# Swapping interface residues in a nanobody against RsmD

The target, 16S rRNA (guanine(966)-N(2))-methyltransferase RsmD from Eubacteriales: MRVVSGSARGCKLQPVPGMSTRPTTDRVKENVFNLIQEHVRGAEVLDLFAGTGQLGIEALSRGARHCDFVECDKAAYNIVCKNTETARVADRASLHRKEAADFVSCAGKRRYSLIFLDPPYGGEILENALLQIETFDILSTNGIIICESAVEDRFAHGFEVVRERRYGATLITVLRNGETDEKHESSDLSGQL

The starting nanobody: QVQLQESGGGLVQAGGSLRLSCAASGNISSIYKMGWYRQAPGKERELVASIYSNQYTKYADSVKGRFTISRDNAKNTVYLQMNSLKPEDTAVYYCAAVDLALLRLNPRRHQNPDYWGQGTQVTVSS

Computed backbone of the complex, before any changes:
Amino acid sequence: MRVVSGSARGCKLQPVPGMSTRPTTDRVKENVFNLIQEHVRGAEVLDLFAGTGQLGIEALSRGARHCDFVECDKAAYNIVCKNTETARVADRASLHRKEAADFVSCAGKRRYSLIFLDPPYGGEILENALLQIETFDILSTNGIIICESAVEDRFAHGFEVVRERRYGATLITVLRNGETDEKHESSDLSGQL
Amino acid sequence: QVQLQESGGGLVQAGGSLRLSCAASGNISSIYKMGWYRQAPGKERELVASIYSNQYTKYADSVKGRFTISRDNAKNTVYLQMNSLKPEDTAVYYCAAVDLALLRLNPRRHQNPDYWGQGTQVTVSS
């Protein structure tokens, strides 16, 4: 895998040795960043299931201000360290060897304008991360969340779906905060949506 | 599916306290969040407090510091402890819930409650 665009374009990123992972293809990554291009420059980024760090590194290469990389596995954490140095983005990266839930609980309100969620497929881990992000309120008002999942995965969330895109067996879902999350469809008595 | 029954409303003097209960029947382990809403005469229904499946809570500004939402999973019951009550708190209070399974099936839907209780009257006298 390699950095597709920006200051580190063409940089080869090392995989995590001995791990069975589904690689996000360079083609899928290019499509994802085309979908979100307005949100990348100057962004405060969270790569919550960093793996190799490829999503956070791509964002930094394209002009994001800073990225927090979270990875609980020691081997994967060490690969993120190496890949951020190889891509020459380490000065804008903070690396955290923590469980995703632990990090989110302490991350700070409205901290991130761009959050990547690329957990193991199945939907349960993704759903739990989205609940944590909603309840600890770490997404900035105009921020977005990028969820990668299998097309067959089902996961609940409390965000507004901005976009869904299918790339083969992969589903990309773009989420944002809702404007009036205090109002409901059954609010006909209240006179609001 | 899930049925909600409120209790604990009544008449209380300003400065007093009440505890509302919402007993849920059915599979409450499939609830994404539960909340209390209130509607005063001639006013729109408004969210008062929410409790999520991870036990995190949120409150309307008008009740922060006075009201506490909590959940007892063993009893399938959500409570609203209301302290330092004001005449402005007079309303019908409704328990509501968002179904986790329904939210999973339709990721584009809003977080509108799927289930509502019948309501319980709270009246706070001067």

The site combines a helical patch of the target (E127, L131, E134, T135, F136) with the R154 to G158 loop and strand residues V161 and E164. Binder CDR1 and CDR2 mainly face the helical patch, while CDR3 reaches across the loop. Numbering runs sequentially along each chain, without an antibody scheme.

All structures and outcomes here are computed, and none comes from an assay. Each candidate is compared with the reference, the best design so far.

## Y56M + R104W

Binder Y56 rests on target T135 and F136 and hydrogen-bonds to the T135 backbone. Binder R104 forms a salt bridge with target E127 and lies against F155 and A156.

Once these swaps are introduced, the predicted binding is far weaker. No reliable pose emerges, plausibly because both polar links are gone.

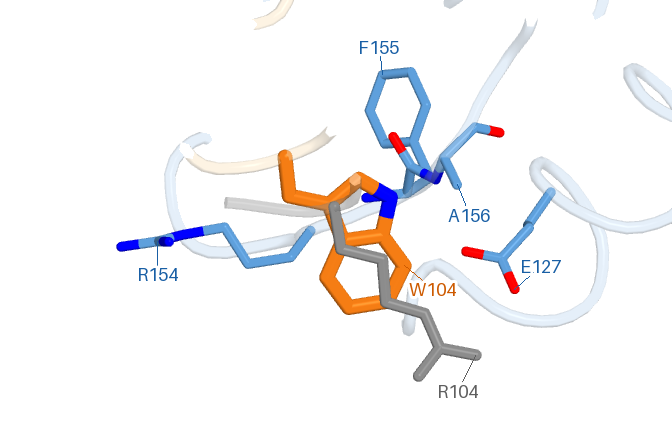
R104W overlaid on the reference pose near target E127, F155 and A156, with the old side chain gray, the new one orange and target residues blue. Dashes in these pictures mark polar contacts in a single prediction; only those that persist from model to model count as bonds in the text.

## N54D + P113W

Binder N54 touches target L131 and hydrogen-bonds to T135, while P113 has no steady contact.

In silico, the pair should lower affinity sharply, and the pose is uncertain. Aspartate may be unwelcome near an acidic helix, or replacing proline may disturb CDR3.

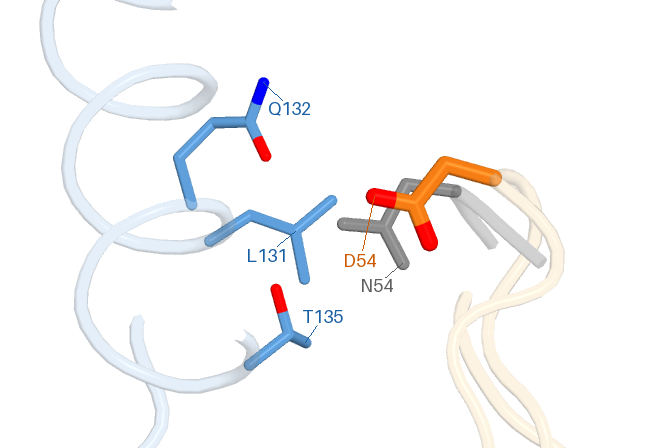
N54D overlaid on the reference pose near target L131 and T135.

## N54F + Y56I

Both original residues hydrogen-bond to target T135, with N54 also touching L131 and Y56 touching F136.

After these swaps, the binder likely binds much more loosely. The model cannot place it reliably, perhaps because neither new side chain can hydrogen-bond.

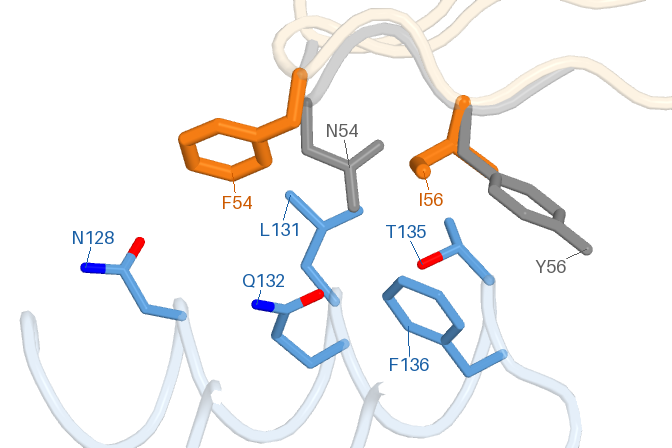
N54F + Y56I overlaid on the reference pose near target L131, T135 and F136.

## Y32M + P107R

Binder Y32 contacts target L131 and A156 and hydrogen-bonds to E134. Binder P107 sits against target H157.

In the model, this pair renders the binder far less sticky, with no dependable pose. Losing the tyrosine hydroxyl or the proline's rigidity could be responsible.

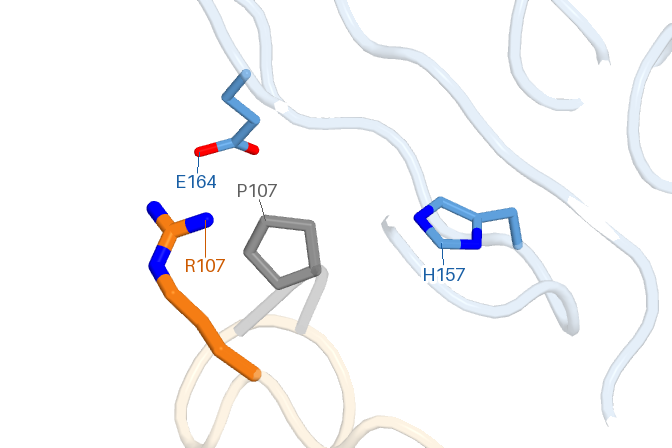
P107R overlaid on the reference pose near target H157 and E164.

## Y32L + R104I

Here the original residues engage target glutamates: Y32 bonds to E134, and R104 pairs with E127.

One would expect this variant to bind much more weakly than the reference. Its placement is unresolved, probably because aliphatic side chains cannot satisfy either carboxylate.

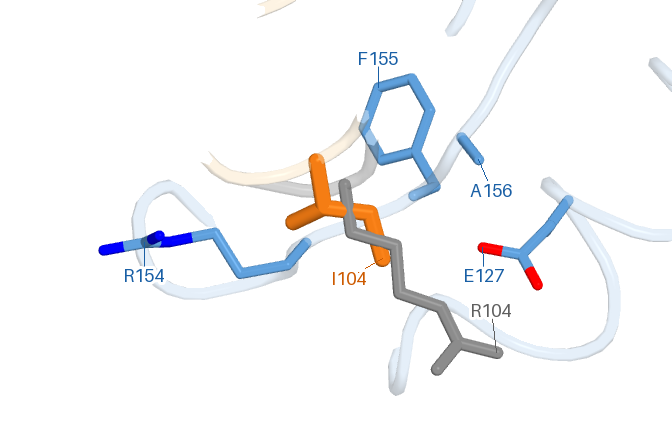
R104I overlaid on the reference pose near target E127, F155 and A156.

## S53G + P107Y

Binder S53 only grazes target L131, and P107 leans on H157.

These swaps within the binding region strongly disfavor predicted binding. No trustworthy pose results. Both add backbone freedom, which may loosen the loops, so the starting design remains the reference.

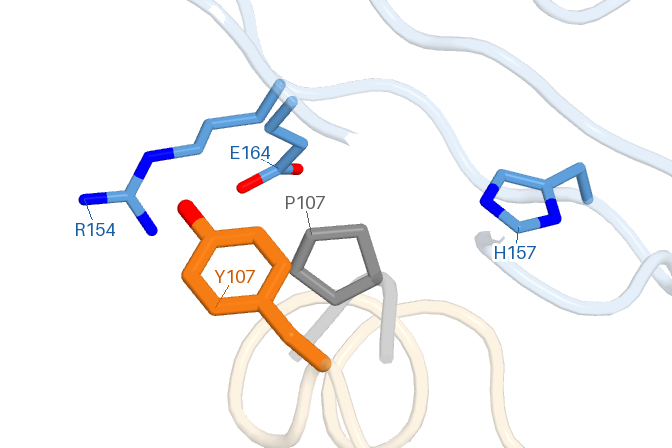
P107Y overlaid on the reference pose near target R154, H157 and E164.

## Y56I + L103M

Binder Y56 covers target T135 and F136 and bonds to the T135 backbone, while L103 touches A156.

Once both swaps are in, the design becomes a tighter binder in the prediction, and it is the new reference. The pose shifts. I56 keeps both packing partners without the hydrogen bond, and M103 reaches target H157 as well as A156, so flexible methionine may fit this loop better. Since Y56I is tolerated here, N54F looks the likelier problem in their earlier pairing.

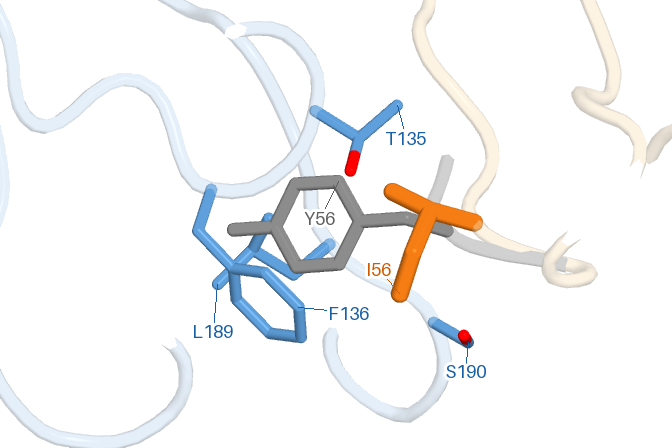
Y56I near target T135 and F136.

## S53M + R108Y

Binder S53 makes only glancing contact with target L131. R108 initially touched target V161 and paired with E164, but has no steady partner in the current reference.

In silico, these swaps should raise affinity, and both are carried forward. With another pose shift, M53 settles against L131, while Y108 contacts V161 and E164 and hydrogen-bonds to the latter. Both seem to turn underused positions into useful contacts, though their contributions cannot be separated.

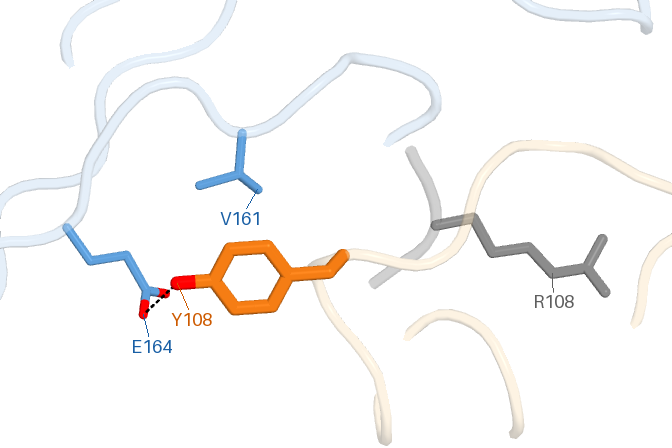
R108Y near target V161 and E164, with the old binder overlaid on the new pose.

## K33R + M103S

Binder K33 has no consistent contact, whereas M103 lies against target A156 and H157.

After this pair, the binder likely binds far more loosely. R33 gains a salt bridge to target E134, but S103 touches only A156. As the pose moves, hydrogen bonds from the binder's P107 backbone to H157 and from its Q111 to E134 disappear. The new bridge apparently cannot repay those losses.

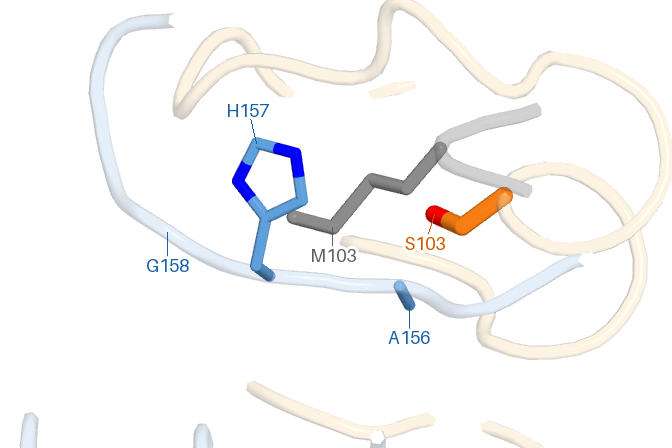
M103S near target A156, H157 and G158.

## M53W + L100N

Binder M53 rests on target L131, and L100 brushes E127 and A156.

These swaps render the modelled binder much less sticky. The new residues keep the same partners, and in the shifted pose binder Y32 even gains a hydrogen bond to the target's G158 backbone. The contacts do not explain the drop.

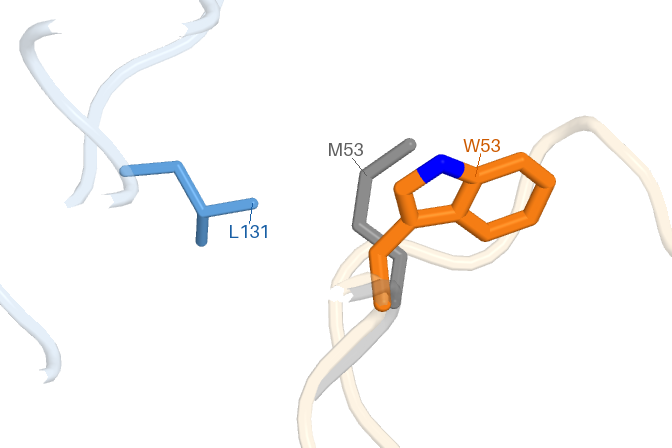
M53W near target L131.

## K33R + R104Y

Binder K33 lacks a steady partner, while R104 bridges to target E127 and contacts F155 and A156.

One would expect this candidate to bind more weakly than the reference. Y104 hydrogen-bonds to E127 and touches it along with R154, F155 and A156, but the charge pairing is gone. R33 scarcely reaches target E134. The pose shifts and binder Q111 loses its bond to E134, as in the other K33R candidate, so arginine at 33 may interfere with it.

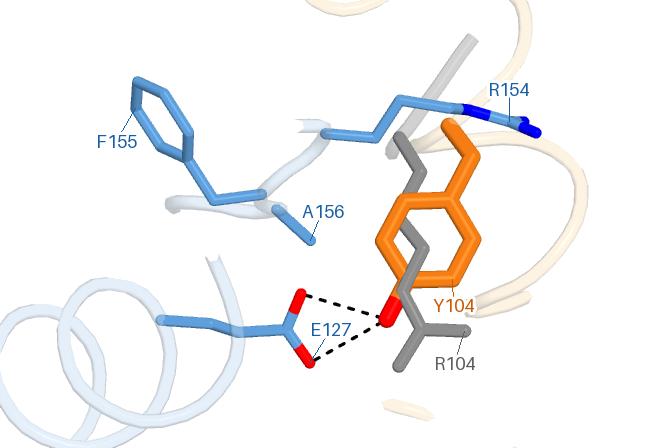
R104Y near target E127, R154, F155 and A156.

## Y32V + Y52E

Both binder tyrosines touch target L131 and hydrogen-bond to E134, and Y52 also lies against E134 and T135.

This pair strongly disfavors binding in the prediction, leaving no convincing pose. It removes both hydroxyls and probably sets a repelling negative charge beside E134.

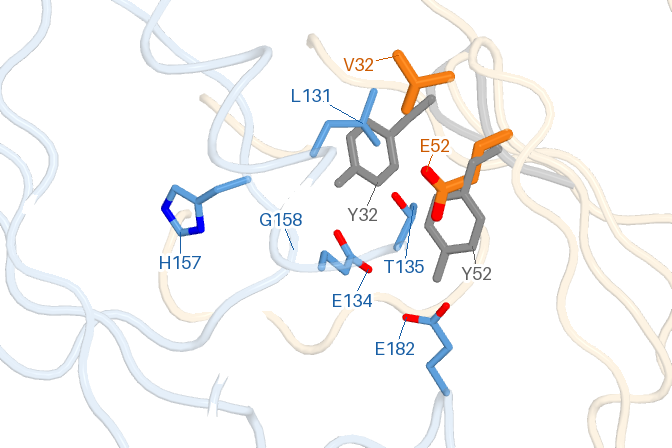
Y32V + Y52E overlaid on the reference pose near target L131, E134 and T135.

## Y52L + R104L

Binder Y52 hydrogen-bonds to target E134, and R104 supplies the salt bridge to E127.

Once the leucines are introduced, the design is predicted to be a far weaker binder, with no settled placement. Hydrophobic bulk alone seems a poor substitute beside these glutamates.

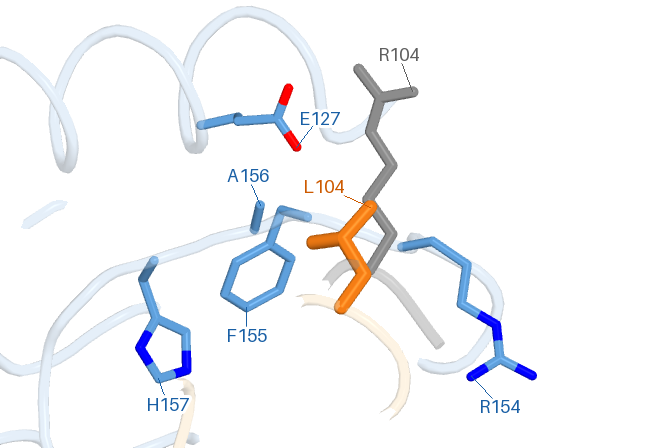
R104L overlaid on the reference pose near target E127, F155 and A156.

## Y52H + I56Y

Binder Y52 spans target L131, E134 and T135, while I56 covers T135 and F136.

In silico, these swaps should lower affinity greatly, and the pose is unreliable. Tyrosine at 56 was compatible with the starting pose, so suspicion falls on histidine, which may be too short to bond to E134.

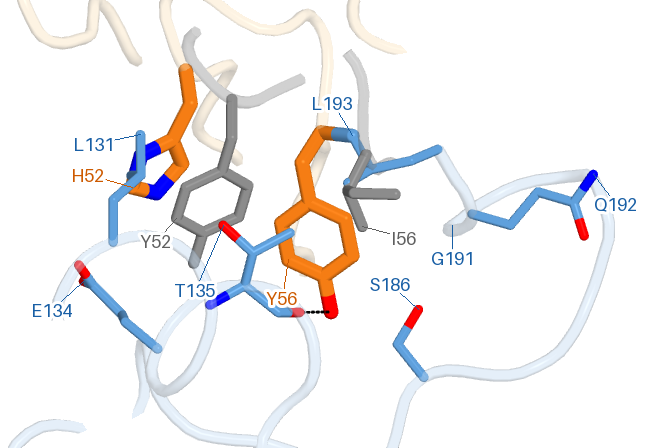
Y52H + I56Y near target L131, E134 and T135.

## R104G + L105W

Binder R104 engages target E127, F155 and A156, whereas L105 just skims R154.

After these swaps, the binder likely binds far more loosely and cannot be positioned with confidence. Glycine removes all of the arginine's side-chain contacts, and tryptophan may crowd the neighboring target loop.

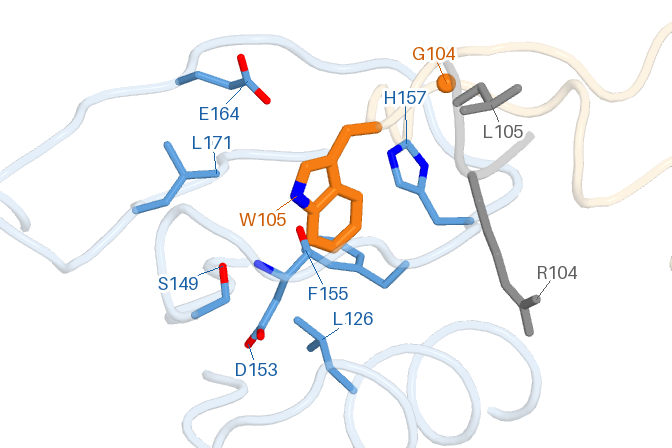
R104G + L105W overlaid on the reference pose near target F155, H157 and E164.

## Y32L + L100V

Binder Y32 touches target L131 and bonds to E134, while L100 lightly contacts E127 and A156.

The pair renders the binder much less sticky in the model, with no credible pose. L100V is a modest change at a marginal position, so losing the tyrosine is the likelier cause.

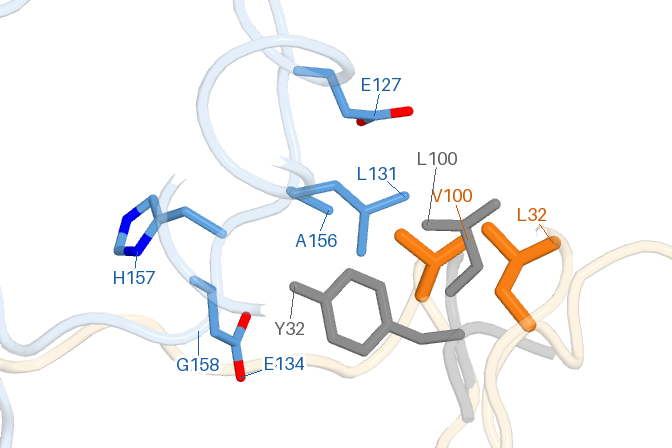
Y32L + L100V overlaid on the reference pose near target E127, L131, E134 and A156.

## The resulting design and what the target wants

The best design carries S53M + Y56I + L103M + R108Y. It is predicted to bind far better than the start, with a confidently modelled interface.

Its sequence: QVQLQESGGGLVQAGGSLRLSCAASGNISSIYKMGWYRQAPGKERELVASIYMNQITKYADSVKGRFTISRDNAKNTVYLQMNSLKPEDTAVYYCAAVDLALMRLNPYRHQNPDYWGQGTQVTVSS

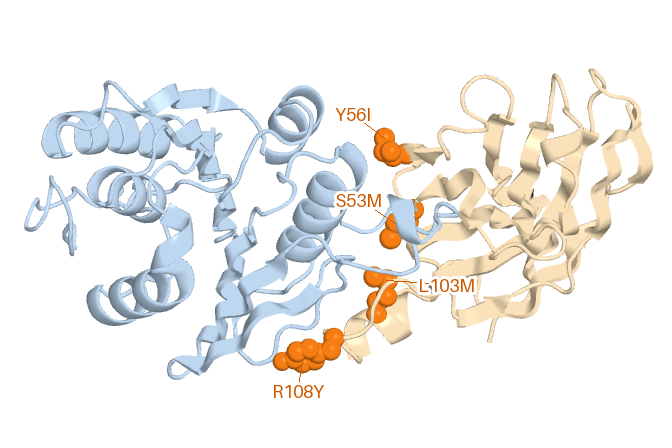
The whole final complex, with the target pale blue, the binder pale orange and the changed side chains as orange spheres.

Every candidate pairs two swaps, so single-position preferences are inferences. The predictions favor hydrogen-bond donors around target E134: binder Y32, Y52 and Q111 meet its side chain, and K58 its backbone. They also favor neutral, polar N54 at target T135 and positively charged R104 at E127.

Around those anchors, the models prefer moderately sized hydrophobic side chains: binder M53 on target L131, I56 on T135 and F136, and M103 on A156 and H157. Binder P107 is worth keeping beside H157, and Y108 offers a ring for V161 and a hydroxyl for E164.

The predictions argue against replacing the anchoring tyrosines or R104, adding acids near the helical patch, shrinking M103, or trading the Q111 bond to E134 for a new contact.